Q: The target is a DUF4945 domain-containing protein from Bacteroidales: MKRILYFFSVMLCILAVTGCQDRDIIDFKDGVSLPPVTDLKSSLTPDNDAVLEWKLPSAIPEEIQRPLSVYVQVYKGAVLEHQISLECEPTSWEYTLKEPESKYRIVVKVQGMLKEKPYGQSDEIYSLGQTVSIN

The starting binder is a nanobody: QVKLQQSGGGLVQPGGSLRLSCAASESISRANVMGWYRQAPGNQRELVATISSNGDTYYADSVKGRFTISRDNAKNTVYLQMNNLEPGDTAVYYCNLIDFKPSYEPLNYWGQGTQVTVSS

Modelled complex:
């Protein structure tokens, strides 16, 4: 028997590629999820900077480490134009719009790391995205 | 190039208090996080506290209720008030700035470090 008894835990599975198997799926503990950001809002400066502000969740599952990161995706129309991970509990970010009259959609996700890495899998976990539109 | 200049620190008895300061040499982006890390000999550097540019704070569990982070945005300065110090707080304390320049990768800056020693 392998291991959820922590001092008896043995990594049974490897990430070893066995060819065409469905091994890209990342397993997380059941019922563990990250709450999304709250109070997400945007504004424009006269210099066409989109200013984003949000609140990070104050309570998160004990399985997830702090500090949290925030993952931001910037879409211009249907095209992902930029993406970035912001570390260490950020609550704001700015993005200079290259085409200020275009429609932008900016998606903000909380990114966390599980304290106990699932064997054979990534220890990253993402919240549902919150979105603001510009134009 | 932003430079972080730390001050404060020193030797104190258990139960005592210290205040650390850290000033950035130049203006920084509106979106930023300032914070404090610490490192004892033989250990990894660990996060102590952060404060975002809009004032939201985060504290490591080991320091909650004893330490208070604050900032003065006009002076680009972050402070760490450390109360009820314990021998386990002995470490070199490093100021950190993460500058989220618009559309660029974050720029990460570190202060020179300040020794805090708590001993009877």

How does it sit?

A: Every structure and binding outcome here is a computer prediction, not a measurement. Numbering runs sequentially along each chain, without an antibody scheme. The binder's CDR1 meets target strand residues Ser92 to Glu94, while CDR2 reaches loop residues Lys55, Arg66, Glu89 and Thr91. CDR3 lies across the strands, from target Ile84 to Thr96. Each round makes one change to the template, the best design so far.

Q: Binder Ala31, in CDR1, rests against target Ser92 and Trp93. Could Ala31 to Trp boost binding?

A: No, it is predicted to reduce binding sharply. No reliable pose emerges, perhaps because the indole cannot fit where a methyl group sat.

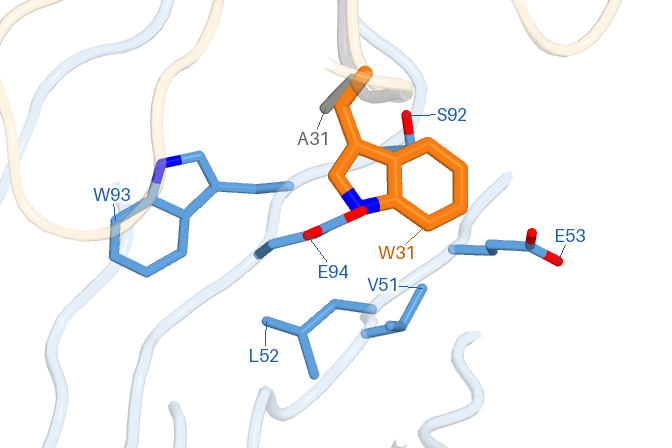
Ala31 to Trp, overlaid on the template's pose near target Ser92, Trp93 and Glu94, with the old side chain gray, the new one orange and target residues blue. The close-ups each come from a single predicted structure, whose polar contacts are dashed; the discussion ignores those that don't recur across predictions.

Q: Binder Tyr58, in CDR2, lies against target Arg66 and Glu89. Would Tyr58 to Asn mature affinity?

A: No, predicted affinity erodes badly, and the placement becomes uncertain. Asparagine probably lacks the broad surface the ring offers these long side chains.

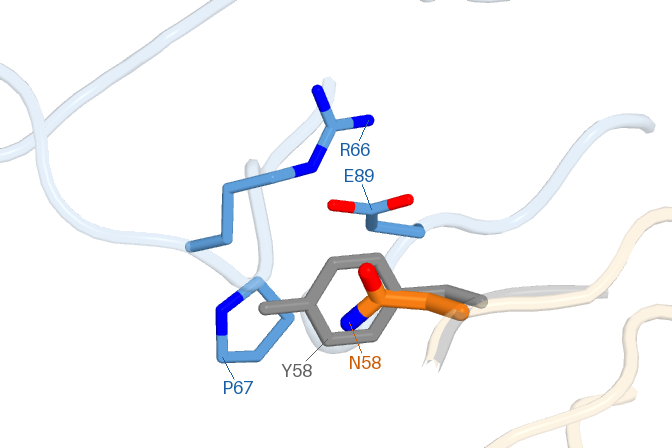
Tyr58 to Asn, with target Arg66, Pro67 and Glu89.

Q: Binder Arg30, in CDR1, leans on target Glu94 and forms a salt bridge with it. Would you expect Arg30 to Leu to destabilise the complex?

A: Yes, the modelled complex is destabilised, with no dependable pose. Leucine cannot pair with the carboxylate, which may account for the loss.

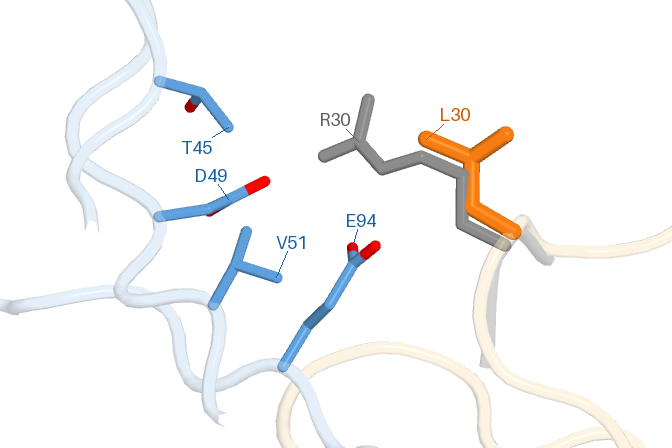
Arg30 to Leu, with target Asp49, Val51 and Glu94.

Q: Back at binder Tyr58, beside target Arg66 and Glu89, does the Tyr58 to Glu variant bind more tightly than the template?

A: No, it is predicted to bind far less tightly, and its position is unresolved. Glutamate might pair with Arg66, but could also repel Glu89. Like asparagine, it gives up the ring, the likelier common cause.

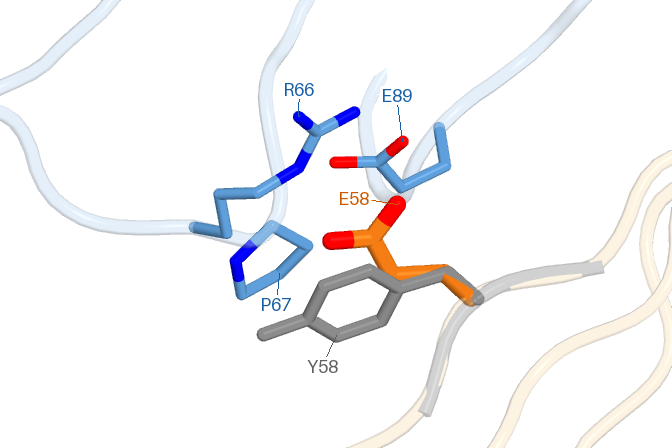
Tyr58 to Glu, overlaid on the template's pose near target Arg66, Pro67 and Glu89.

Q: Binder Thr50, in CDR2, only grazes target Cys88 and Glu89. Could Thr50 to Met strengthen binding?

A: No, it is expected to weaken binding. There is no trustworthy pose to inspect, but the longer side chain may crowd the target's loop.

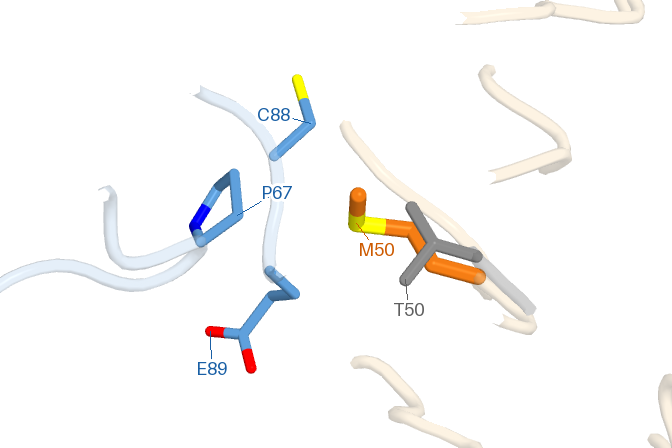
Thr50 to Met, with target Pro67, Cys88 and Glu89.

Q: Binder Lys101, in CDR3, just brushes target Trp93. Would Lys101 to Leu count as affinity maturation?

A: No, computed affinity falls steeply, with no settled pose. So faint a contact does not explain this, though losing a positive charge near an acidic surface might matter.

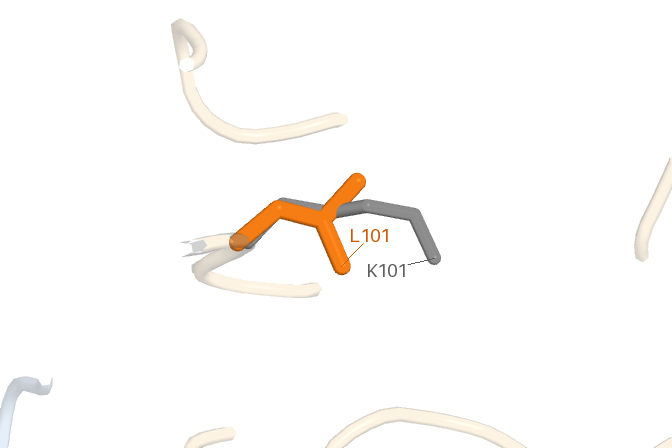
Lys101 to Leu, overlaid on the template's pose, with no target residue close enough to draw.

Q: Binder Tyr104, in CDR3, makes glancing contact with target Ile84. Would Tyr104 to Ser destabilise the complex?

A: No, the complex is predicted to be more stable, and this becomes the template. Serine still only skims Ile84, but neighbouring binder Ser103 gains a backbone-to-backbone hydrogen bond with target Glu94. Shedding the ring may let CDR3 settle against the strand.

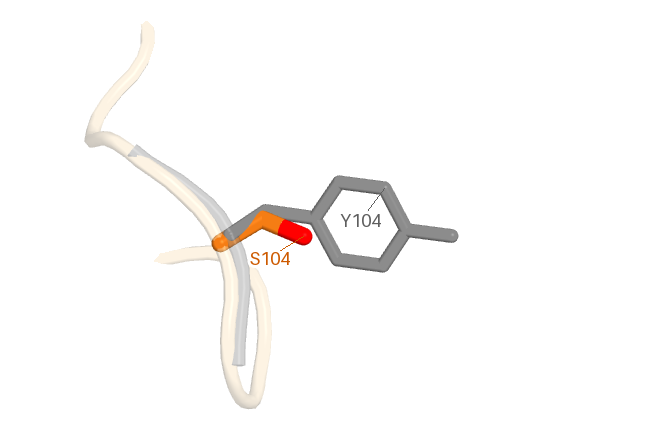
Tyr104 to Ser, with no target residue close enough to draw.

Q: Besides that bond, binder Ser103 touches target Tyr95 and hydrogen-bonds to the backbone of target Thr96. Does Ser103 to Leu give tighter binding?

A: No, modelled binding is much weaker, and no clear pose forms. Leucine has no hydroxyl, and its bulk may push the loop off the strand.

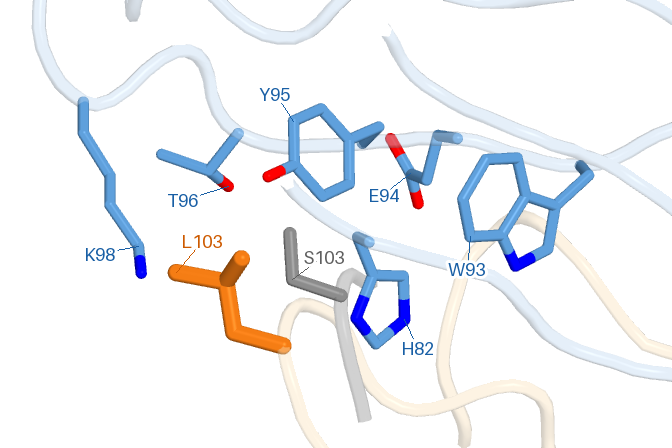
Ser103 to Leu, with target Glu94, Tyr95 and Thr96.

Q: Binder Ser52, in CDR2, sits against target Thr91 and hydrogen-bonds to it. Could Ser52 to Asn boost binding?

A: Yes, it is predicted to, and the change is kept. Asn52 bonds to the backbone of target Glu89 instead. Binder Val33 gains contact with target Cys88, while binder Tyr58 meets target Pro67 and bonds to the backbone of target Arg66. Binder Arg30 stops leaning on target Glu94, binder Ser53 loses its bond to target Ser92, and binder Asp56 loses its salt bridge to target Lys55. The longer amide seems to seat CDR2 better overall.

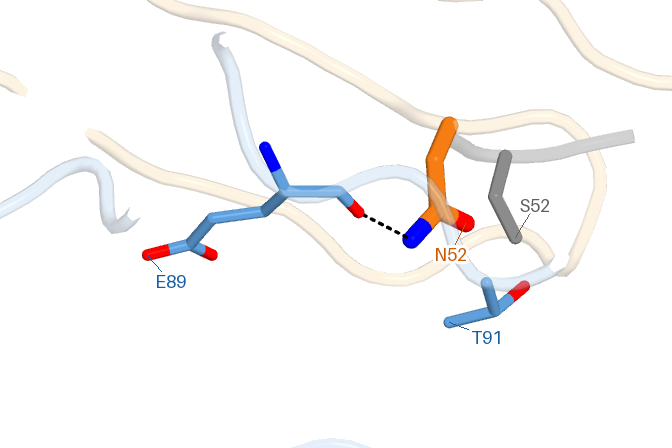
Ser52 to Asn, with target Glu89 and Thr91.

Q: With binder Asn52 bonded to the backbone of target Glu89, would Asn52 to Trp mature affinity?

A: No, expected affinity erodes severely, leaving the pose in doubt. A site that accepts serine and asparagine probably has too little room for an indole.

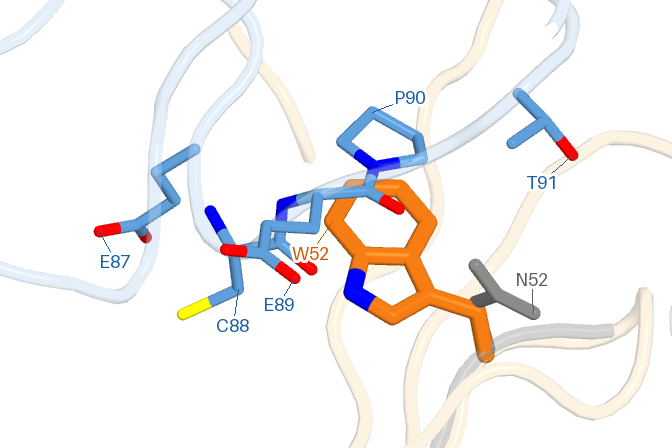
Asn52 to Trp, overlaid on the template's pose near target Glu89, Pro90 and Thr91.

Q: Binder Tyr58 now lies against target Arg66 and Pro67 and bonds to the Arg66 backbone. Would you expect Tyr58 to Arg to destabilise the complex?

A: Yes, the computed complex is much less stable, and the binder cannot be placed reliably. Neutral, acidic and basic replacements all lose, suggesting that tyrosine's shape and hydroxyl matter more than charge.

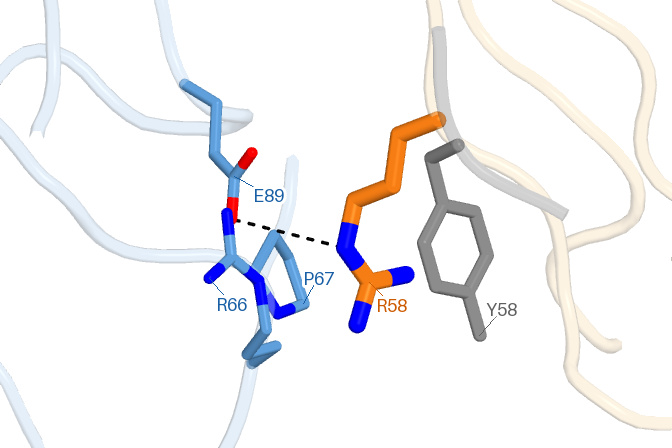
Tyr58 to Arg, with target Arg66, Pro67 and Glu89.

Q: Binder Phe100, in CDR3, nestles against target Leu86 and Pro90. Does the Phe100 to Trp variant bind more tightly?

A: No, far less tightly in the prediction, with no convincing pose. This hydrophobic patch may fit a phenyl ring too closely to accept a larger one.

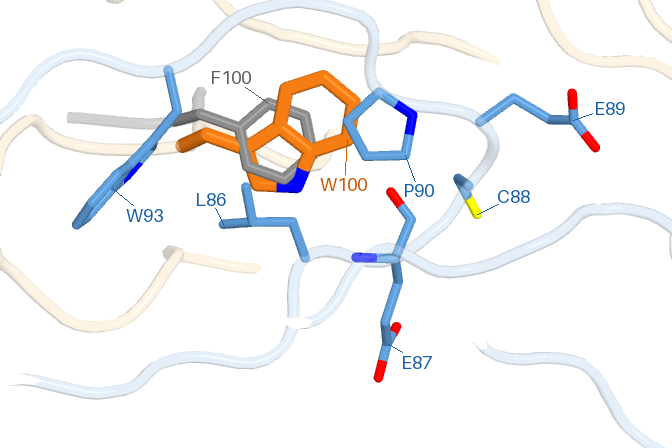
Phe100 to Trp, with target Leu86, Pro90 and Trp93.

Q: Binder Asp99, in CDR3, has no lasting contact with the target. Could Asp99 to Ser improve binding?

A: Yes, it is predicted to improve binding, and it joins the template. Ser99 makes no stable contact either. However, binder Phe100 reaches target Trp93, and at target Thr91 binder Ser53 gains a hydrogen bond and binder Asn54 gains packing. Binder Pro102 and Ser103 lose their contacts with target Glu94. The benefit seems indirect, perhaps from a reshaped loop or less repulsion from the target's glutamates.

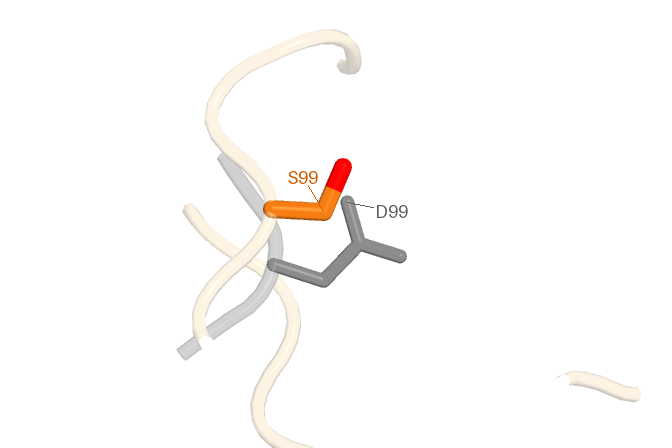
Asp99 to Ser, with no target residue close enough to draw.

Q: Binder Ala31 now rests against target Ser92. Would Ala31 to Leu be an affinity-maturing change?

A: No, predicted affinity drops sharply. Leucine touches target Ser92, Trp93 and Glu94, and binder Arg30, Pro102 and Ser103 regain contacts with Glu94. But binder Val33 leaves target Pro90, and binder Asn52 and Ser53 lose their bonds to target Glu89 and Thr91. As with tryptophan, bulk seems to be the trouble, here apparently levering the binder away from the target's loop.

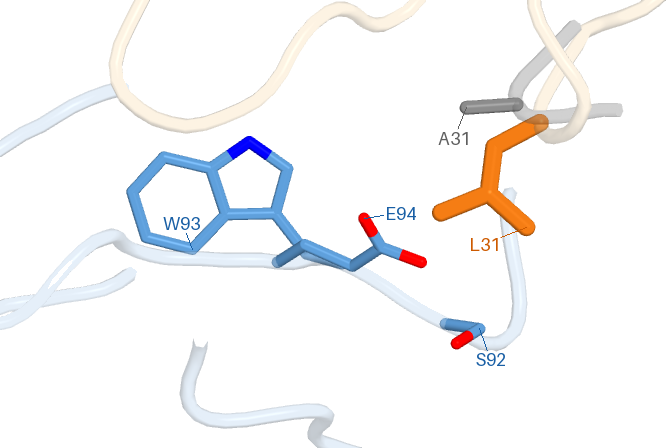
Ala31 to Leu, with the template overlaid on the new pose near target Ser92, Trp93 and Glu94.

Q: Binder Asn108, in CDR3, lightly touches target Glu87. Would Asn108 to Asp destabilise the complex?

A: Yes, it is expected to be considerably less stable. Asp108 holds no steady contact, plausibly because Glu87 repels it. Binder Arg30 regains its salt bridge to target Glu94, but binder Ala31 leaves target Ser92, and the backbones of binder Thr57 and Ser103 lose hydrogen bonds to target Arg66 and His82, respectively.

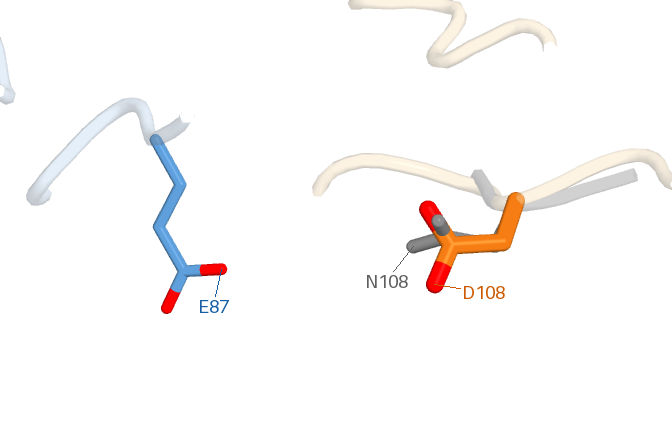
Asn108 to Asp, with target Glu87.

Q: Which design comes out best?

A: The one carrying Tyr104 to Ser, Ser52 to Asn and Asp99 to Ser. It is predicted to bind far better than the start, with a confidently modelled interface. Its sequence is: QVKLQQSGGGLVQPGGSLRLSCAASESISRANVMGWYRQAPGNQRELVATINSNGDTYYADSVKGRFTISRDNAKNTVYLQMNNLEPGDTAVYYCNLISFKPSSEPLNYWGQGTQVTVSS

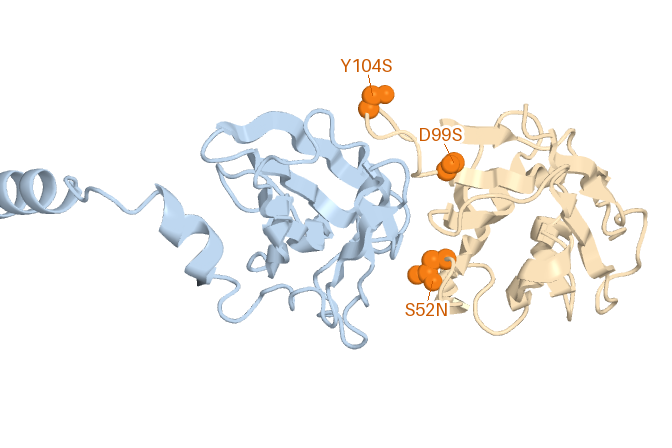
The whole final complex, target pale blue and binder pale orange, with side chains that differ from the start as orange spheres.

Q: What does this target want from a binder?

A: The predictions favor a close fit around target Leu86 to Tyr95, supported at Arg66 and Pro67. The binder's aromatic anchors are Phe100, against target Leu86, Pro90 and Trp93, and Tyr58, against target Arg66 and Pro67. Binder Val33 and Ile98 add hydrophobic packing around target Cys88. Compact polar side chains suit CDR2, with binder Asn52 bonding to the target's Glu89 backbone and binder Ser53 and Asn54 to its Thr91.

On the binder, the predictions also favor keeping Ala31, Thr50 and Ser103 small, retaining Lys101 beside target Glu94, and using serine at 99 and 104. Arg30 does better than leucine, although its salt bridge is absent from the best design. Avoid extra bulk at binder positions 31, 50, 100 and 103, tryptophan at 52, loss of the ring at 58, and acidic side chains at 99 or 108.